How can a small helical protein grip a surface where greasy and aromatic side chains lie among charged ones? It has to cover the former without stranding the latter away from water and partners. The target here is a cyclophilin-like fold protein from Bacteroidota.

Target sequence: MVRTCMTLATMFSLLLTPAITACAPDEAPETPSETPQPEPGPQPEPEPGPPEESRIRLRVGSAAFTVRLRDNAAAVAFLSLLPLTVEMDDLNGNEKYRYLPQPLPTTATVPGTILTGDLMLFGTDCLVLFYETFRTTYRYTPLGRVEQTEGLAEALGRGNVEVVFESE

Starting binder: QSLEEMLQKQRERLEYLDKFQQKMRLLRDRLEAAIEAGESKSEILSLIEQMESAYDQYMARLKQDQ

Predicted structure:
């Protein structure tokens, strides 16, 4: 006798008590006036926000995009290289890459999911710009992300492409 | 035939070599990372196939330039 007892125990009682259509229109409803709608709380005060992350421009041909840089040592070092014009080549139809002439500080982690527009550092000196969303097990140091990715993949194309990174 | 044309062809060959070297470096670095992380056999084989494809494309380009 083989028994596979992998059943979820249910802690349910009865569910067969219908009678939800007992709306008596002849009764005077008292409820609407008894619970005044709470007023919205005080308007949020202006507070000093966190330090603003830097934004830079990414140009490809006649297209331009804004990259929001991360607040880390790698992104700060990358910002110091601008303006930067690089010839980037394609890998796998989802990323553009170029080895930089110098290494940057790294804090590499596994992002798990790459998002379209992610700008990352692979190893210490490989600049990578992603233009598709996919899963990865590789380690990257994040540099930033393109804010509005509409048209990014089309502008980058599937081949070698010149990319300009510059201050806004 | 001019000297300028000869120098331009050499510049183009150096650019193509640079692109090949950059791709091979990236693929080798990714292969090393994949092995260290214990990635699947299919991921490792895909990287090797990409390296072979990159090599074949480079050699084909060299033949066209001769």
């Amino acid at each position: 006798m083989v028994r596979t007892c992998m059943t979820l125990a249910t802690m349910f009682s009865l569910l067969l008590t219908p009678a939800i259509t007992a709306c008596a229109p002849d009764e005077a409803p008292e409820t609407p006036s008894e619970t005044p709608q709470p007023e919205p709380g005080p308007q949020p005060e202006p507070e000093p926000g966190p330090p603003e992350e830097s934004r830079i421009r990414l140009r490809v041909g006649s297209a331009a995009f804004t990259v929001r840089l991360r607040d880390n040592a790698a992104a700060v070092a990358f910002l110091s290289l601008l303006p930067l014009t690089v010839e980037m080549d394609d890998l796998n139809g989802n990323e553009k890459y170029r080895y930089l002439p110098q290494p940057l500080p790294t804090t590499a982690t596994v992002p798990g999911t790459i998002l379209t527009g992610d700008l990352m550092l692979f190893g210490t000196d490989c600049l990578v710009l992603f233009y598709e969303t996919f899963r990865t097990t590789y380690r990257y140091t994040p540099l930033g992300r393109v804010e509005q990715t509409e048209g990014l993949a089309e502008a980058l194309g599937r081949g070698n492409v010149e990319v300009v990174f510059e201050s806004e | 035939q001019s000297l300028e044309e000869m120098l331009q062809k050499q510049r183009e060959r150096l650019e193509y070599l640079d692109k090949f070297q950059q791709k091979m470096r990236l693929l080798r670095d990714r292969l090393e990372a994949a092995i260290e992380a214990g990635e699947s056999k299919s991921e490792i084989l895909s990287l090797i196939e990409q390296m072979e494809s990159a090599y074949d494309q480079y050699m084909a380009r060299l033949k066209q330039d001769q």

Everything said here about structures and binding comes from computation, not measurement. Residues numbered up to 66 are the binder's, and all higher numbers are the target's. Each candidate is compared with the parent sequence, the best design so far.

Does binding survive Arg25 to Leu, Asp29 to Glu, Ala33 to Gly and Glu39 to Pro? Arg25 pairs with Asp125, Asp29 hydrogen-bonds to Tyr99, Ala33 touches Tyr138, and Glu39 bonds to Thr137.

Prediction: No, it suffers greatly, and no reliable complex emerges. Leucine cannot form a salt bridge and glycine may loosen the first helix, but the causes are inseparable.

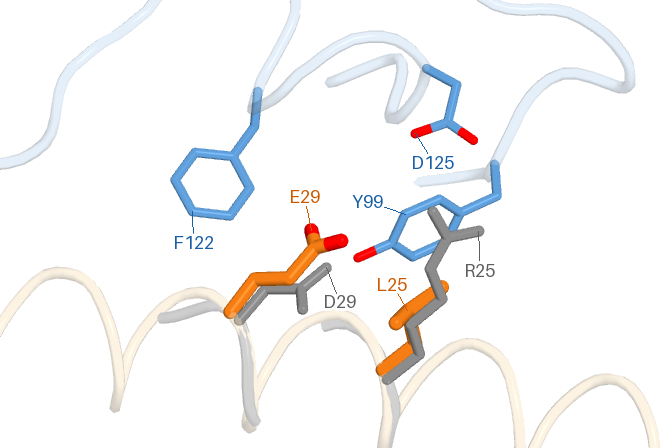
Asp29 to Glu and Arg25 to Leu, overlaid on the parent pose near Tyr99, Phe122 and Asp125, with old side chains gray, new ones orange and target residues blue. In every panel, a dashed line is a polar contact in that particular model; the discussion ignores those that don't recur across predictions.

Leu26 nestles against Leu91, Tyr97, Tyr99 and Phe122, while Gln50, on the second helix, grazes Leu91 and Asn92. Would a colleague be right to expect weaker binding from Leu26 to Ala with Gln50 to His?

Prediction: Yes, it is weaker. The binder docks differently, with His50 taking over that patch, probably because alanine is too short to fill it.

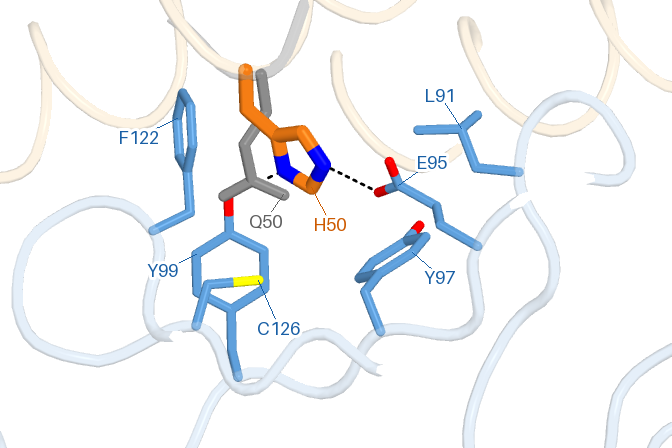
Gln50 to His near Leu91, Glu95, Tyr97 and Tyr99, with the parent overlaid on the new pose.

What is the impact of Asp18 to Asn, Asp29 to Ser, Ala34 to Trp and Glu39 to Gln? Asp18 pairs with Arg98, Asp29 bonds to Tyr99, Ala34 brushes Tyr138, and Glu39 bonds to Thr137.

Prediction: Strongly negative, with no dependable pose. A lost charge pair or crowding by tryptophan could contribute.

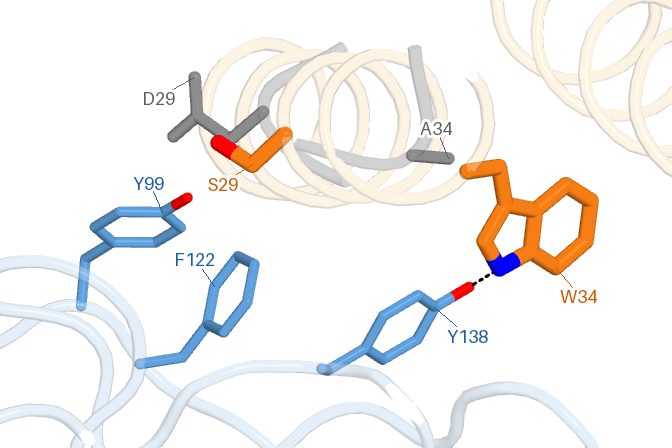
Asp29 to Ser and Ala34 to Trp beside Tyr99, Phe122 and Tyr138.

Do Leu26 to Tyr, in the patch around Tyr97, and Gln50 to Ile, at its edge by Leu91, leave binding intact?

Prediction: Yes, essentially untouched. Tyr26 reaches Cys126 and Val128 and bonds to Glu95, while Ile50 rests on Leu91. Arg30 loses its bond to Tyr140, so gains and losses may cancel.

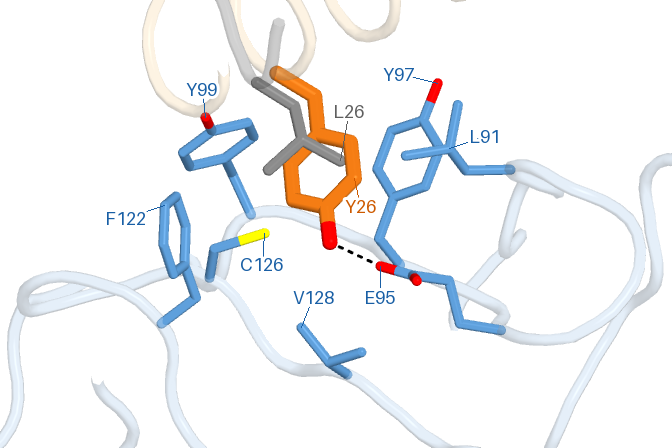
Leu26 to Tyr among Leu91, Glu95, Tyr97, Cys126 and Val128.

Glu39, in the loop, bonds to Thr137, and Glu43, on the second helix, to Tyr138. Do Glu39 to Gln and Glu43 to Pro weaken binding, as a colleague supposes?

Prediction: No, binding is comparable. Gln39 keeps its bond and Pro43 makes no lasting contact, suggesting that the Glu43 bond is dispensable here.

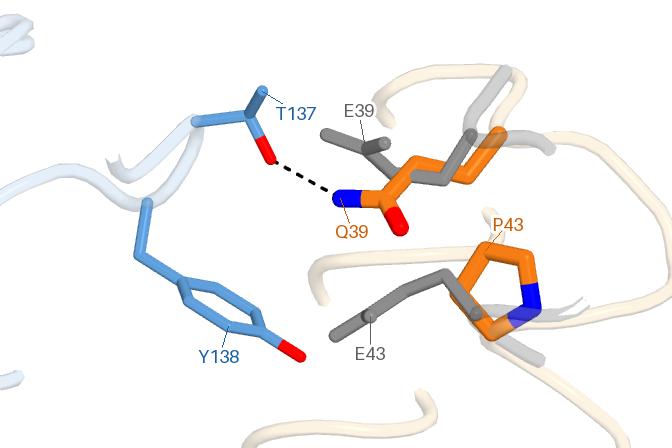
Glu39 to Gln and Glu43 to Pro near Thr137 and Tyr138.

How would you describe the effect of Gln22 to Glu, Lys23 to Arg, Leu26 to Val and Glu39 to Asp? Gln22 lies on Arg98 and Tyr99, Lys23 skims Asp90 and Tyr97, Leu26 occupies the central patch, and Glu39 meets Thr137.

Prediction: Very negative. Glu22 pairs with Arg98, but Asp18 loses that partner and Gln22's bond to the Tyr99 backbone goes. Val26 misses Phe122. The new charge pair seems merely to replace an old one while packing shrinks.

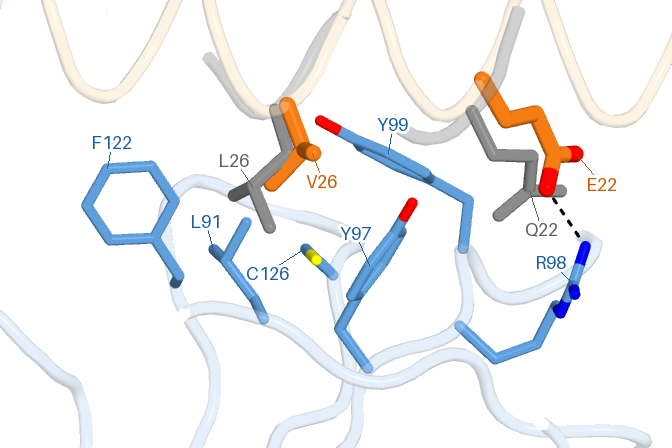
Leu26 to Val and Gln22 to Glu against Tyr97, Arg98, Tyr99 and Phe122.

Does binding hold up under Leu26 to Phe and Ile48 to Gln? Leu26 sits in the central patch, and Ile48 has no regular target contact.

Prediction: Yes, and it improves. Phe26 packs against Leu91, Tyr97, Tyr99 and Cys126, and Lys23 gains a salt bridge to Asp89. The ring plausibly suits its aromatic neighbours, though Gln48, still off the interface, may contribute. This becomes the parent sequence.

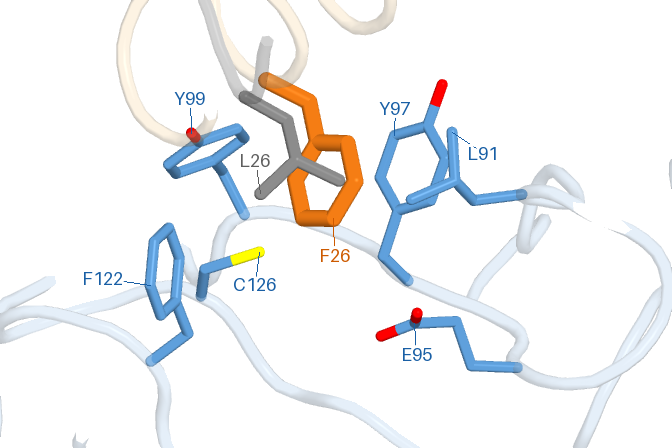
Leu26 to Phe among Leu91, Tyr97, Tyr99 and Cys126.

Lys19 grazes Glu87 and Asn160, Gln22 lies on Arg98 and Tyr99, and Gln50 now bonds to Asn92. Arg30 pairs with Glu95, bonds to Tyr140 and leans on Phe122 and Tyr138. Is a colleague right that Lys19 to Asp, Gln22 to Phe, Arg30 to Val and Gln50 to Asp would bind more poorly?

Prediction: Yes, far more poorly, without a trustworthy pose. Adding negative charge near an acidic surface may be partly responsible.

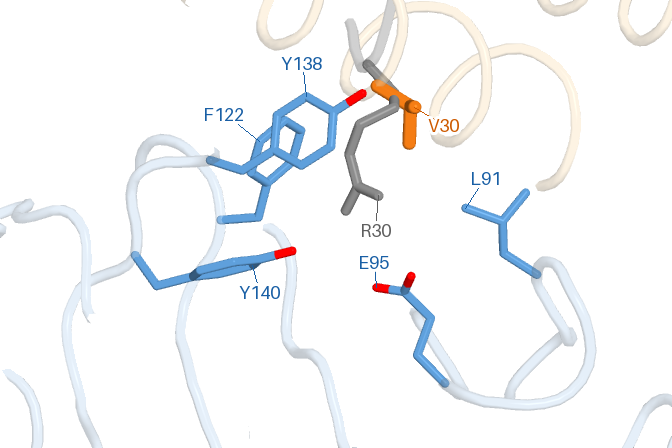
Arg30 to Val, overlaid on the parent pose near Glu95, Phe122 and Tyr138.

What follows from Gln22 to Met, Lys23 to Ile, Phe26 to Leu and Arg30 to Asn? These positions contact Arg98, Asp89, the central patch and Glu95, respectively.

Prediction: A large loss, with no settled complex. Leucine served at 26 before, so the loss of polar partners elsewhere is the likelier cause.

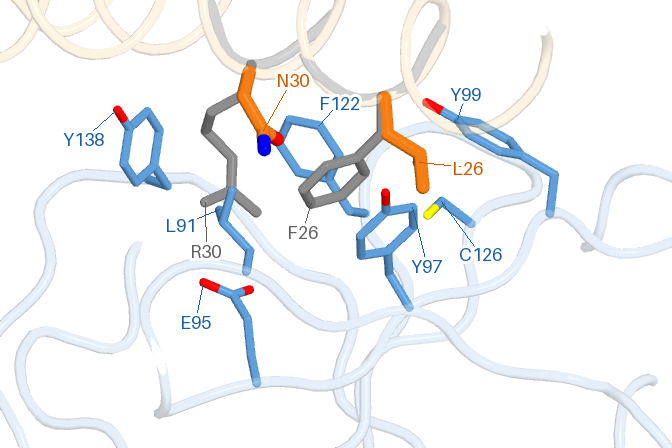
Phe26 to Leu and Arg30 to Asn, overlaid on the parent pose near Glu95, Tyr97 and Phe122.

Is binding preserved with Lys19 to His, Lys23 to Ile, Ala33 to Gln and Glu39 to Lys? Lys19 lies near Glu87, Lys23 pairs with Asp89, Ala33 touches Phe122 and Tyr138, and Glu39 bonds to Thr137.

Prediction: No, it is badly impaired, and placement is uncertain. Isoleucine cannot pair with Asp89, and glutamine may crowd the rings beside position 33.

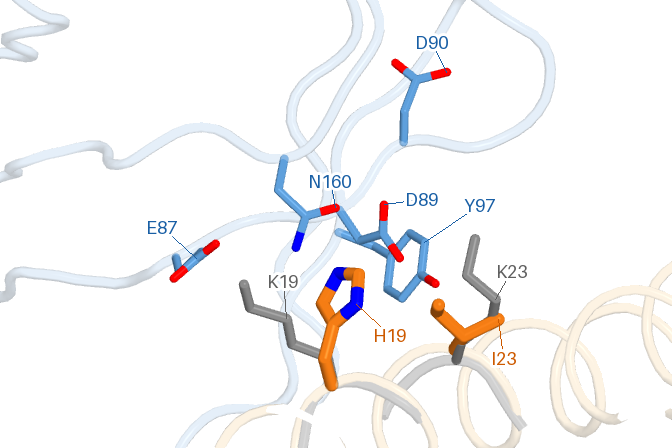
Lys19 to His and Lys23 to Ile, overlaid on the parent pose near Glu87, Asp89 and Asn160.

Arg30 links to Glu95 and Tyr140, whereas Glu52 stays clear of the target. Should we share a colleague's view that Arg30 to Leu with Glu52 to Gln binds less well?

Prediction: No, binding is similar. Leu30 gives up the polar links but still covers Phe122 and Tyr138. The binder shifts, bringing Phe26 onto Phe122 and Leu27 onto Leu91, which may compensate.

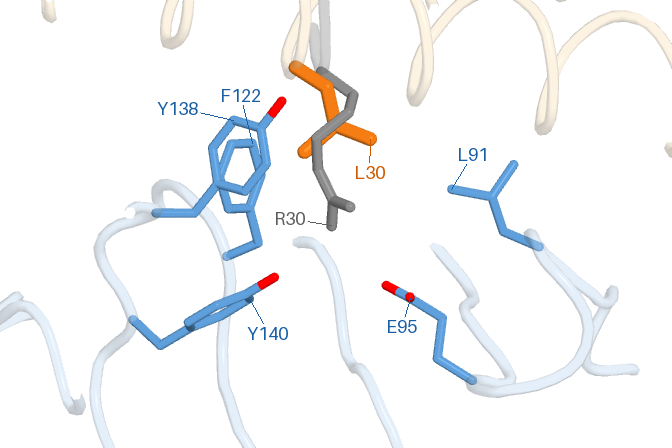
Arg30 to Leu beside Glu95, Phe122, Tyr138 and Tyr140.

How do Lys19 to Phe, near Glu87, and Arg30 to Asp, at Glu95's partner, affect binding?

Prediction: Very negatively, with no credible pose. Aspartate would probably repel Glu95 and cover the nearby rings poorly, though Phe19 may share the blame.

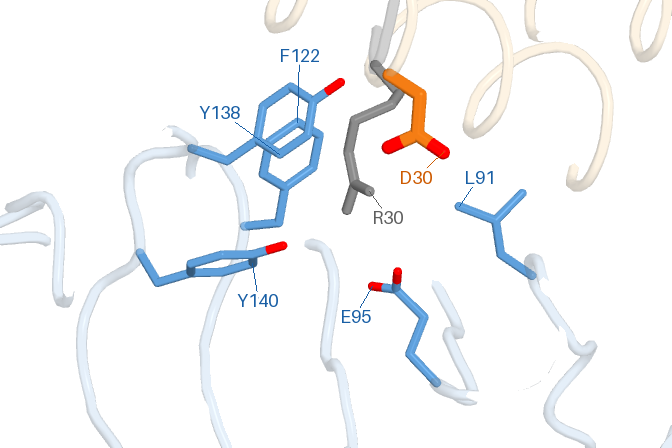
Arg30 to Asp, overlaid on the parent pose near Glu95, Phe122 and Tyr138.

Do Arg30 to Val and Glu39 to Gln, which replace the partners of Glu95 and Thr137, leave binding intact?

Prediction: No, they impair it. The pose shifts, Gln39 keeps its bond, and Val30 touches the same rings as leucine did. The contacts leave the difference unexplained, although valine is smaller and less suited to helices.

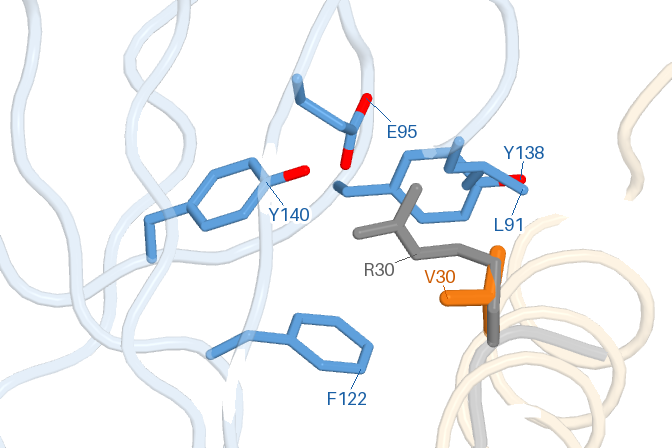
Arg30 to Val beside Glu95, Phe122 and Tyr138.

Lys23, Arg25 and Arg30 pair with Asp89, Asp125 and Glu95, and Ala33 touches Tyr138. Is it true, as a colleague thinks, that Lys23 to Arg, Arg25 to His, Arg30 to Phe and Ala33 to Glu weaken binding?

Prediction: Yes, severely, and no clear pose remains. Losing positive charge opposite Asp125 and Glu95 is one possible cause.

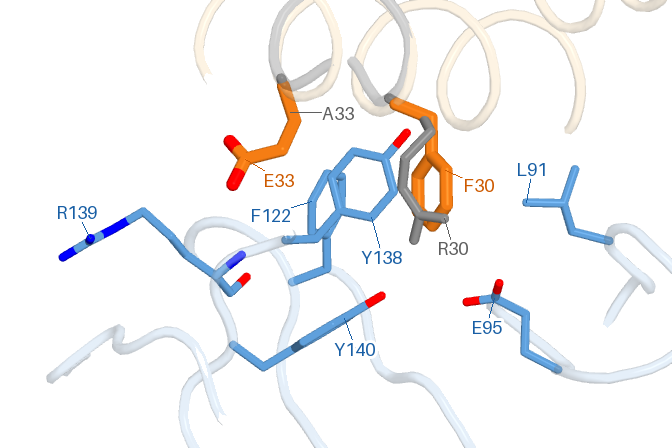
Arg30 to Phe and Ala33 to Glu, overlaid on the parent pose near Glu95, Phe122 and Tyr138.

What is the impact of Phe26 to Trp, in the central patch, with Glu39 to Gln, beside Thr137?

Prediction: Strongly negative. Gln39 still bonds, but the binder shifts, Trp26 misses Cys126, and Lys23 parts from Asp89. The double ring may fit poorly.

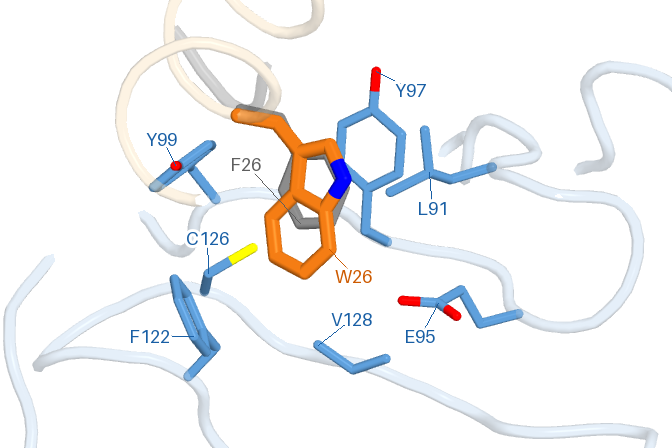
Phe26 to Trp among Leu91, Tyr97, Tyr99 and Cys126.

Does binding withstand Lys19 to Leu, Phe26 to Glu, Glu39 to Asp and Gln50 to Ala? The old residues meet Glu87, the central patch, Thr137 and Asn92, respectively.

Prediction: No, it falls sharply, with no reliable docking. A carboxylate in a greasy patch next to Glu95 is a likely contributor.

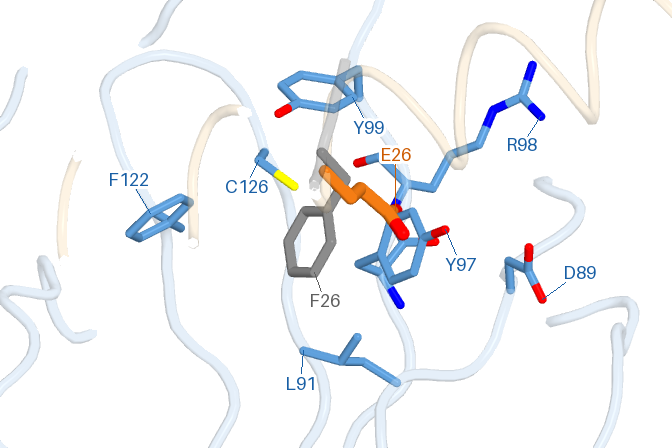
Phe26 to Glu, overlaid on the parent pose near Leu91, Tyr97 and Tyr99.

Lys19 grazes Asn160, Met24 is off the interface, Phe26 fills the central patch, and Arg30 pairs with Glu95. Would a colleague be right to expect weaker binding from Lys19 to Ser, Met24 to Gln, Phe26 to Arg and Arg30 to Leu?

Prediction: No, it is stronger. Arg26 lies along Tyr97, Tyr99 and Phe122 and inherits Arg30's links to Glu95 and Tyr140. Leu30 covers Phe122 and Tyr138, Ser19 bonds to Asp89 and Asn160, and Gln24 makes no lasting contact. Positions 26 and 30 appear to cooperate, though no substitution is tested alone. This becomes the parent sequence.

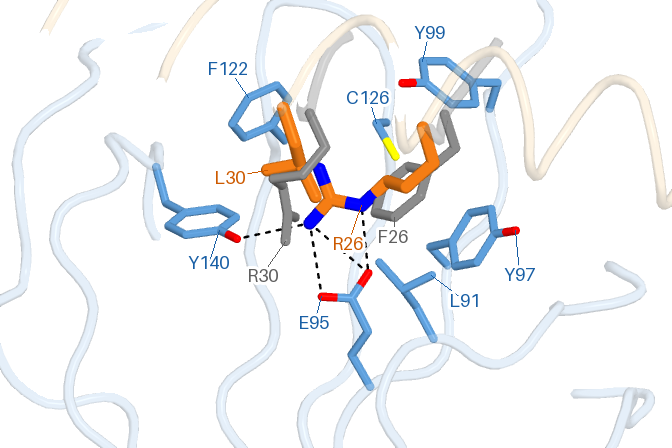
Phe26 to Arg and Arg30 to Leu among Glu95, Tyr97, Phe122 and Tyr140.

How would you rate Gln22 to Met, Arg26 to Trp, Leu30 to Met and Glu43 to Thr? Gln22 bonds to the Tyr99 backbone, Arg26 pairs with Glu95, and Leu30 and Glu43 meet Tyr138.

Prediction: Very negative. The new residues at 22, 26 and 30 all pack against the target, but the pose shifts and Glu95 loses its partner. Greasy contact apparently cannot replace the polar network here.

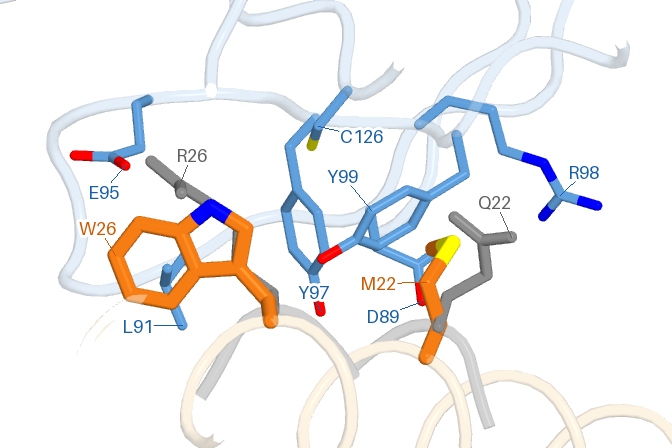
Arg26 to Trp and Gln22 to Met near Glu95, Tyr97, Arg98 and Tyr99.

Do Asp18 to Ala, Leu27 to Ala, Glu43 to Gln and Leu47 to Lys leave binding intact? Asp18 pairs with Arg98, Leu27 rests on Leu91, Glu43 bonds to Tyr138, and Leu47 brushes it.

Prediction: No, they greatly impair it. Lys47 bonds to Tyr138, but the other substituted positions lose contact, and Arg26 releases Tyr140. The new bond probably cannot repay those losses.

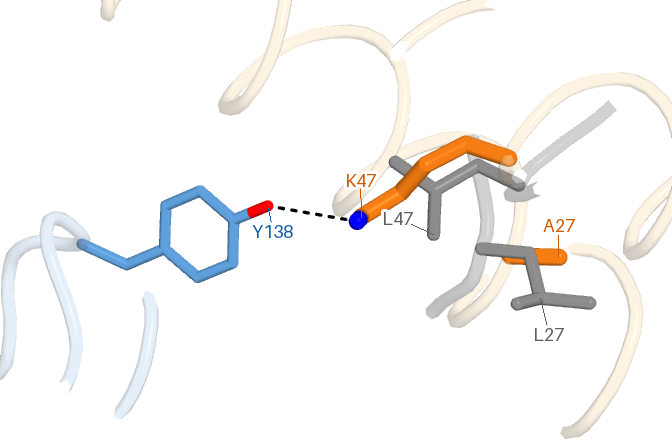
Leu47 to Lys and Leu27 to Ala, shown with Tyr138 and the parent overlaid on the new pose.

The best design carries Lys19 to Ser, Met24 to Gln, Leu26 to Arg, Arg30 to Leu and Ile48 to Gln, and is predicted to bind far better than the starting binder.

Final binder: QSLEEMLQKQRERLEYLDSFQQKQRRLRDLLEAAIEAGESKSEILSLQEQMESAYDQYMARLKQDQ

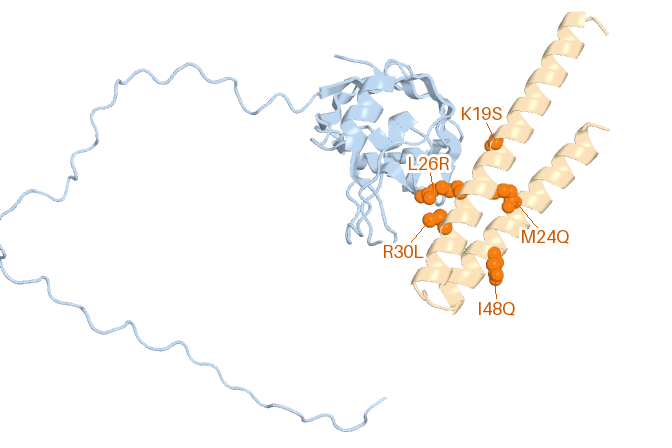
The final complex, with the target pale blue, the binder pale orange and changed side chains as orange spheres.

What does this target want? The predictions favor a first helix centred on positions 26 and 30. The best pairing is arginine at 26, lying against aromatic rings while reaching Glu95, with leucine at 30 on Phe122 and Tyr138. Phenylalanine at 26 also serves when arginine sits at 30. Around this core, they favor Asp18 opposite Arg98, a small polar Ser19, Gln22 and Asp29 bonding to Tyr99, Arg25 opposite Asp125, Leu27 on Leu91, and small residues at 33 and 34. Positions 39 and 43 seem more forgiving.

They disfavor alanine, valine or tryptophan at 26, valine at 30, acids at either position, and stripping away several polar partners at once. Because substitutions always come in groups, each of these preferences remains an inference.